# Recognition of an anti-sigma factor antagonist by a helical minibinder

The binder covers a largely helical surface of its target, an anti-sigma factor antagonist. Leucines give this surface a nonpolar character, while serines, a tyrosine and several basic side chains offer polar contacts.

Target sequence: MTSGLTCTWSTPSADTARVEVVGDLEFATAGLLLRLVTDRLADHPGVREVHLDCGEIGFCDSSGLSELLKVHRAVVGTGRRLRLDNRKPALDRLLALTGTARYLTGETTDSRVVRDS

The starting binder, with 67 residues and three helices: SSNMEEIPKLFIEILEMFLDNDELSEKQSKQLDKIIRQYDKGKISEEEYLKALKEFLENFAKELEKQ

On the target, one helical stretch runs from S62 to R73, preceded by D61 in a loop. A second patch spans R93 to Y103, including the loop residue G99, and F27 also contributes. The binder meets this surface mainly through helices 1 and 2.

All structures and outcomes here are computed predictions, not experimental findings. Each variant makes one swap in the template, meaning the best design so far, and is compared with it. Only an improvement replaces the template.

## 1. Y39→L

Y39, in binder helix 2, rests against target L97. Swapping it for leucine is expected to reduce affinity. The leucine still reaches L97, so the contacts do not explain the loss, though the broader aromatic ring may cover that residue better.

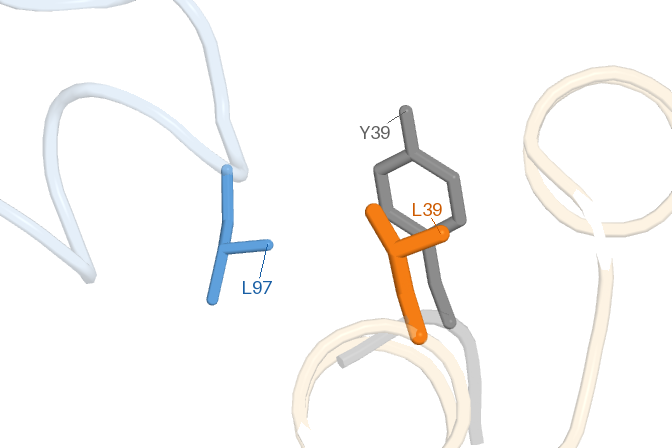
Y39→L beside target L97, with the old side chain in gray, the new one in orange and the target in blue. The close-ups each come from a single predicted structure, whose polar contacts are dashed; the text follows the consensus of the predictions, so the two can differ.

## 2. P8→A

Alanine replaces P8, which lies in binder helix 1 against target G99. Predicted affinity rises, and this variant becomes the template. A8 keeps the G99 contact. Alanine probably suits the helix better than proline while staying small enough to sit close to the target's loop.

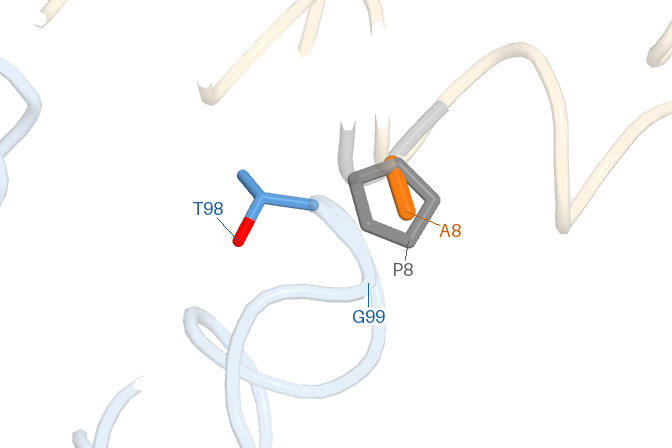
P8→A with target T98 and G99.

## 3. L32→Y

L32 of binder helix 2 touches target S62. A tyrosine here is predicted to be severely damaging. The binder can no longer be placed reliably on the target, so its new contacts are unknown. The larger, rigid ring plausibly does not fit the space that leucine occupies.

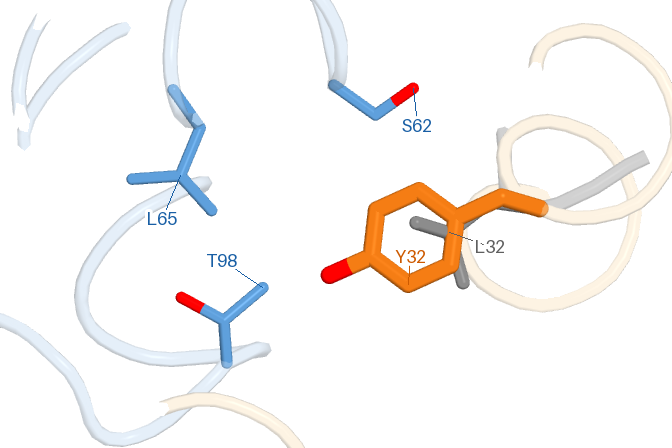
L32→Y, superimposed on the template's pose, with target S62, L65 and T98.

## 4. S29→K

S29, also in binder helix 2, forms hydrogen bonds with target S62 and S63, including a backbone bond with S62. When it becomes lysine, predicted affinity falls steeply. No dependable binding arrangement emerges. Lysine is probably too long to reproduce these short-range bonds and may hold the two surfaces apart.

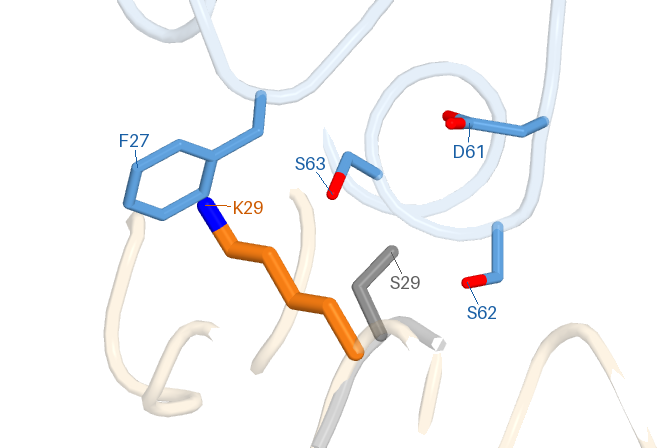
S29→K, overlaid on the template's pose, with target F27, D61, S62 and S63.

## 5. D33→K

D33 in binder helix 2 hydrogen-bonds to both the backbone and the side chain of target S62, while lying against the like-charged target D61. Reversing its charge with lysine is expected to reduce affinity greatly. The binder's position becomes uncertain. Lysine's side chain cannot accept hydrogen bonds, and the bonds to S62 seem to matter more than any repulsion from D61.

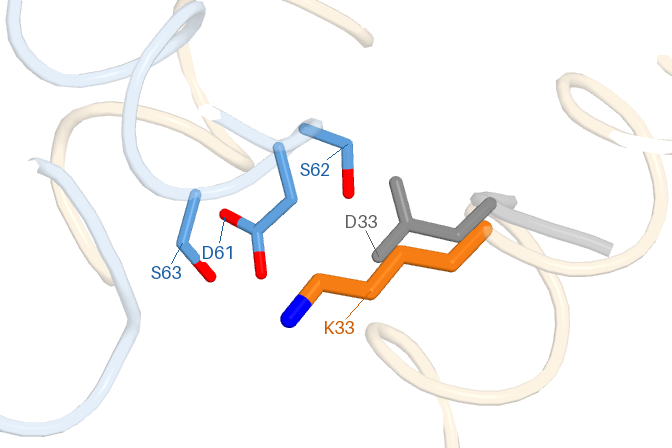
D33→K, placed in the template's pose, with target D61, S62 and S63.

## 6. E23→F

Phenylalanine replaces E23, a binder loop residue that only grazes target K70. Predicted affinity falls. F23 finds no consistent partner on the target. The swap may trade a loose attraction to the lysine for a nonpolar ring left in water.

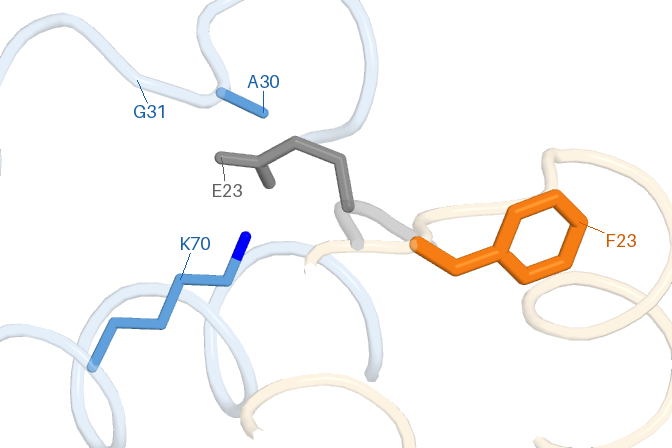
E23→F with target A30, G31 and K70.

## 7. A8→I

The template's A8, in helix 1, sits against target G99. Enlarging it to isoleucine is predicted to be damaging, so alanine stays. I8 still meets G99, and binder I36 gains a contact with target T98, but binder I12 and L15 lose target Y103 and S66, respectively. The branched side chain may nudge helix 1 out of position.

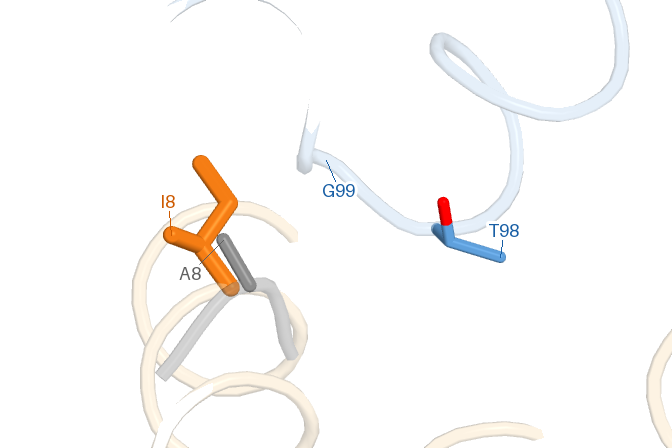
A8→I beside target T98 and G99.

## 8. L19→A

L19 of binder helix 1 leans on target K70. Trimming it to alanine is expected to enhance affinity, and the swap joins A8 in the template. A19 still touches K70, leaving no obvious explanation in the contacts. Leucine's extra bulk may be unhelpful beside this charged part of the target.

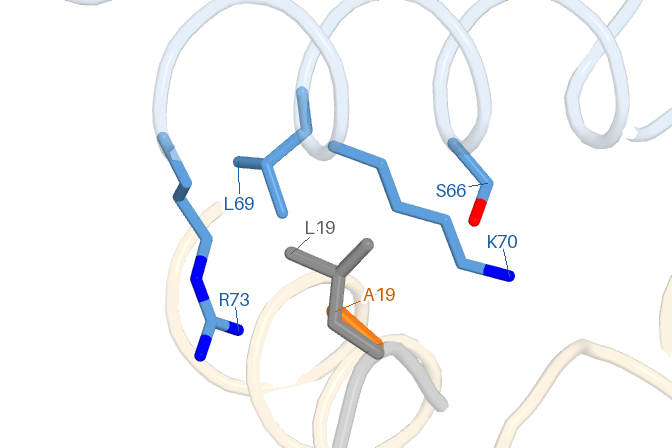
L19→A with target S66, L69, K70 and R73.

## 9. D20→N

D20 in binder helix 1 forms a salt bridge with target R73. Its neutral counterpart, asparagine, is predicted to be tolerated, with little change either way, and the template keeps D20. N20 makes no persistent target contact. The bridge may therefore add little, as is common for ion pairs exposed to water.

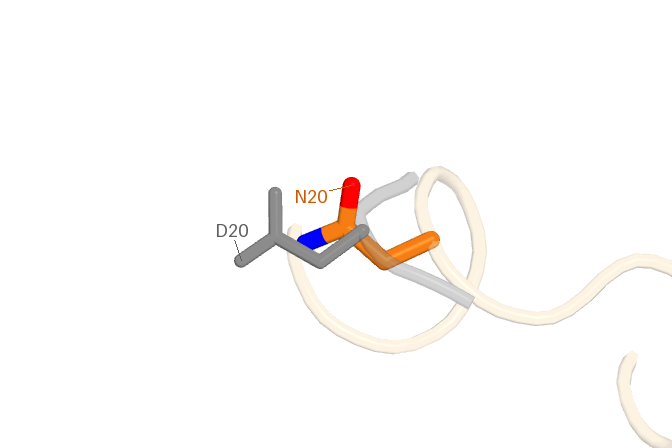
D20→N, with the template overlaid on the variant's pose and no target residue near enough to draw.

## 10. I12→F

I12, in binder helix 1, nestles against target T100 and Y103. With phenylalanine in its place, predicted affinity falls. F12 retains Y103 but loses T100, which suggests that a flat ring fits this spot less well than a compact, branched side chain.

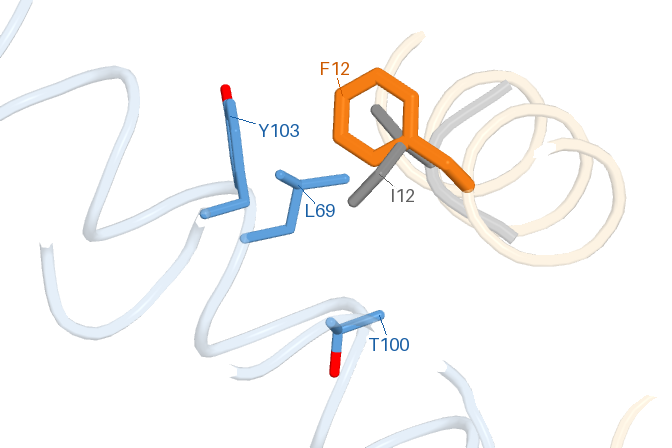
I12→F with target L69, T100 and Y103.

## 11. E16→L

E16 of binder helix 1 touches target L69 and hydrogen-bonds to target Y103. The swap to leucine is predicted to be advantageous, and the template now carries A8, L16 and A19.

L16 lies against target L69, K70, R73 and Y103. Binder I12 also reaches L69, and binder L15 gains a backbone hydrogen bond with target S66, although binder S29 loses a bond to target S62. Nonpolar packing, probably including the hydrocarbon stems of K70 and R73, appears to outweigh the lost hydrogen bonds.

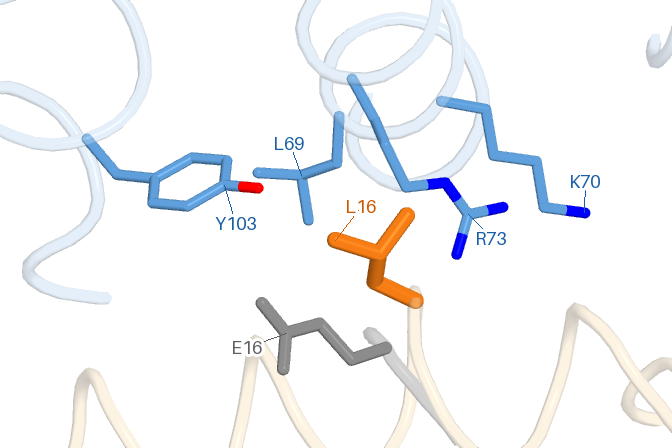
E16→L among target L69, K70, R73 and Y103.

## 12. I36→F

I36 in binder helix 2 sits against target L94 and L97. Phenylalanine here is expected to reduce affinity sharply. F36 keeps L94 but exchanges L97 for target T98. Binder S29 regains its bond to target S62, while binder L15 loses its bond to target S66 and binder L16 leaves target K70. The ring may act as a wedge that also disturbs helix 1.

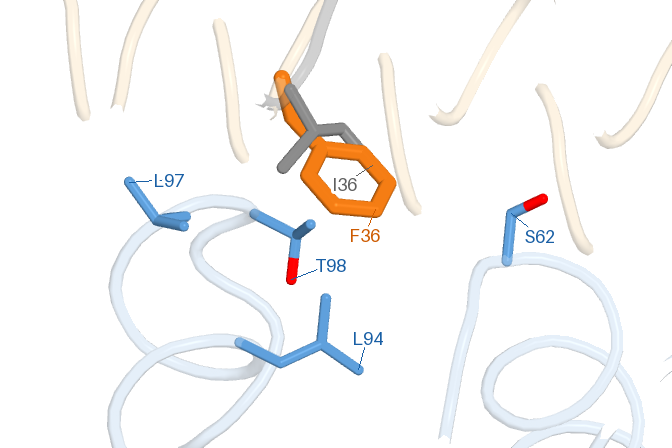
I36→F with target S62, L94, L97 and T98.

## 13. S25→M

Methionine replaces S25, a binder loop residue in marginal contact with target F27. Predicted affinity is essentially unchanged, and the swap is not kept. M25 lies against target F27 and S63, binder L15 reaches target S62, and binder A19 gains a backbone hydrogen bond with target S66. However, binder L16 loses target K70, R73 and Y103, so gains and losses may cancel.

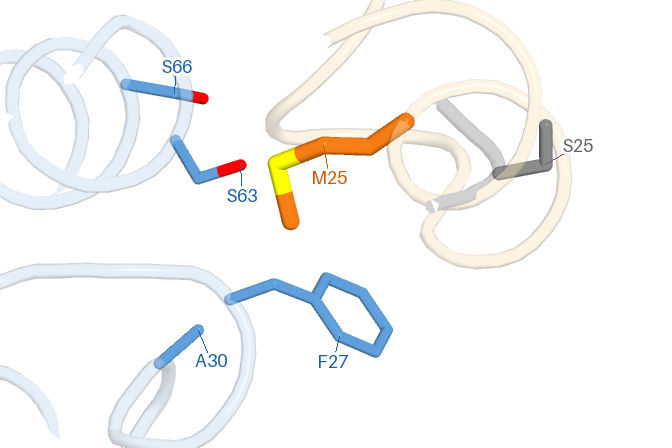
S25→M with target F27, A30, S63 and S66.

## 14. I12→F alongside L16

In the present template, I12 of helix 1 touches target L69 and Y103. Swapping in phenylalanine in this setting is predicted to be strongly damaging. F12 keeps only Y103. Binder L16 loses target L69 and K70, and binder L15 loses its bond to target S66, although binder S29 recovers its bond to target S62. The ring again seems a poor fit, perhaps costlier now because it disrupts the packing of L16.

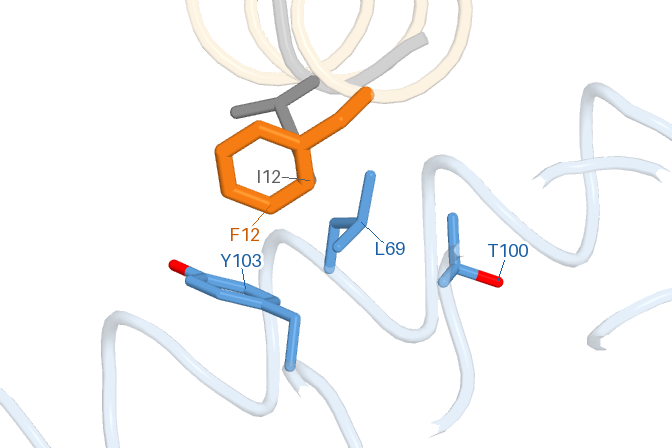
I12→F beside target L69, T100 and Y103.

## 15. D40→L

D40 of binder helix 2 forms a salt bridge with target R93 and touches target L97. On changing it to leucine, predicted affinity falls a long way. L40 contacts both residues but cannot pair with the arginine's charge. Binder I36 gains target T98, while binder L15 loses its bond to target S66 and binder L16 loses target K70 and Y103. This salt bridge may help to position the whole binder.

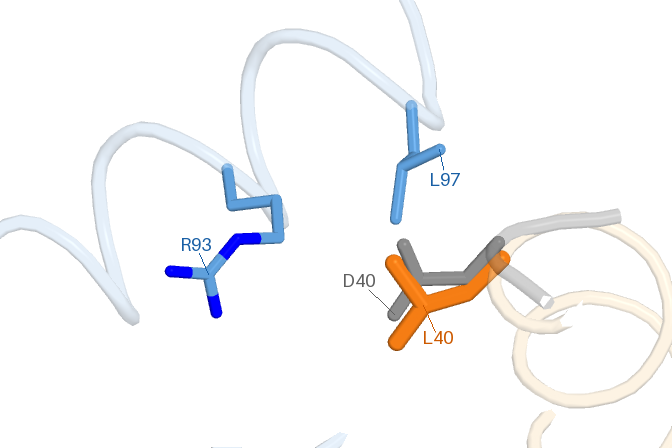
D40→L with target R93 and L97.

## 16. D20→E

Glutamate lengthens D20, the helix 1 residue of the binder that forms a salt bridge with target R73. The swap is expected to reduce affinity. E20 only brushes R73, and binder I12 loses target L69. Since asparagine gives up the bridge without evident cost, the likelier cause is that the longer side chain unsettles nearby packing.

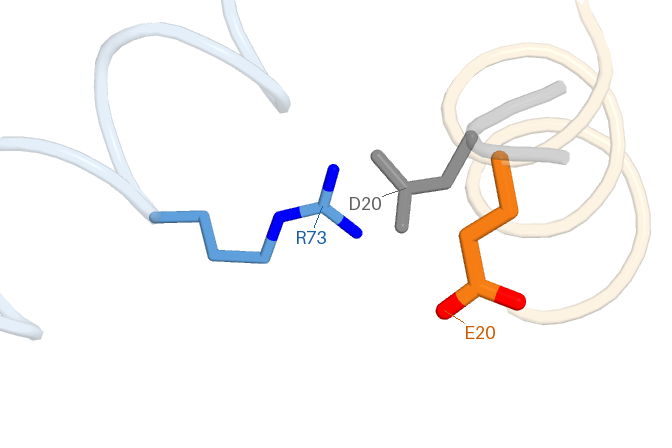
D20→E beside target R73.

## 17. D33→E

D33 in binder helix 2 lies against target D61 and hydrogen-bonds to the backbone and side chain of target S62. Glutamate, which keeps the charge and adds one methylene group, is predicted to be highly damaging. No reliable bound arrangement is found. Together with the lysine result, this suggests that the site depends on aspartate's exact reach, and that negative charge alone is insufficient.

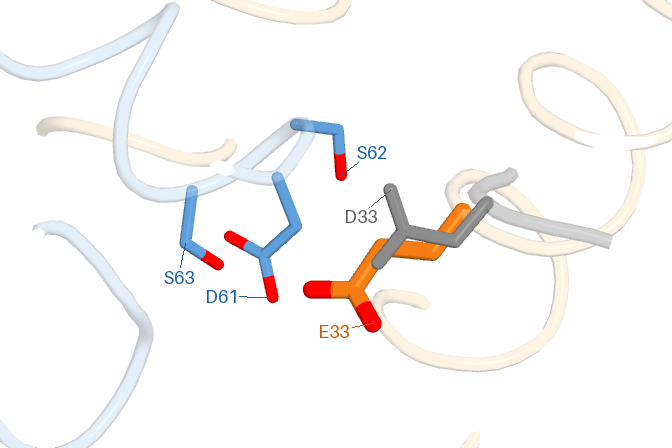
D33→E, superimposed on the template's pose, with target D61, S62 and S63.

## The resulting design

The best design combines P8→A, E16→L and L19→A, all in helix 1. Its predicted affinity is far above that of the starting binder, and its interface is modelled with confidence.

Final sequence: SSNMEEIAKLFIEILLMFADNDELSEKQSKQLDKIIRQYDKGKISEEEYLKALKEFLENFAKELEKQ

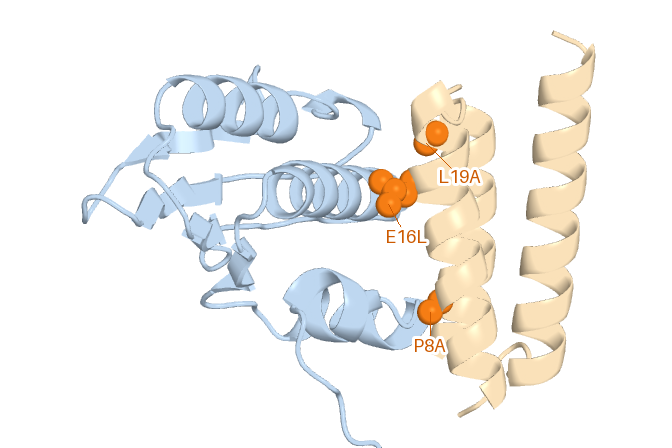
The final complex, with the target in pale blue, the binder in pale orange and the side chains changed from the start as orange spheres.

## What this target wants from a binder

Along binder helix 1, the predictions favor aliphatic side chains at positions 12, 15 and 16, gathered around target L69 and Y103, flanked by small alanines at 8 and 19. L15 is untested, as are binder I7 and F11 against target T98, so their roles rest on modelled contacts alone.

Along binder helix 2, the predictions favor keeping the short, polar S29 and D33 for hydrogen bonds around target S62, with leucine between them at 32. Against target L97 they favor binder I36 and Y39, together with an aspartate at 40 that pairs with target R93. The salt bridge from binder D20 appears dispensable by comparison.

The changes to avoid in the binder, by the same predictions, are aromatic rings at 12, 32 and 36, a bulky branched residue at 8, longer charged side chains at 20, 29 and 33, and leucine at 39 or 40. The nonpolar swaps at loop positions 23 and 25 bring no predicted benefit.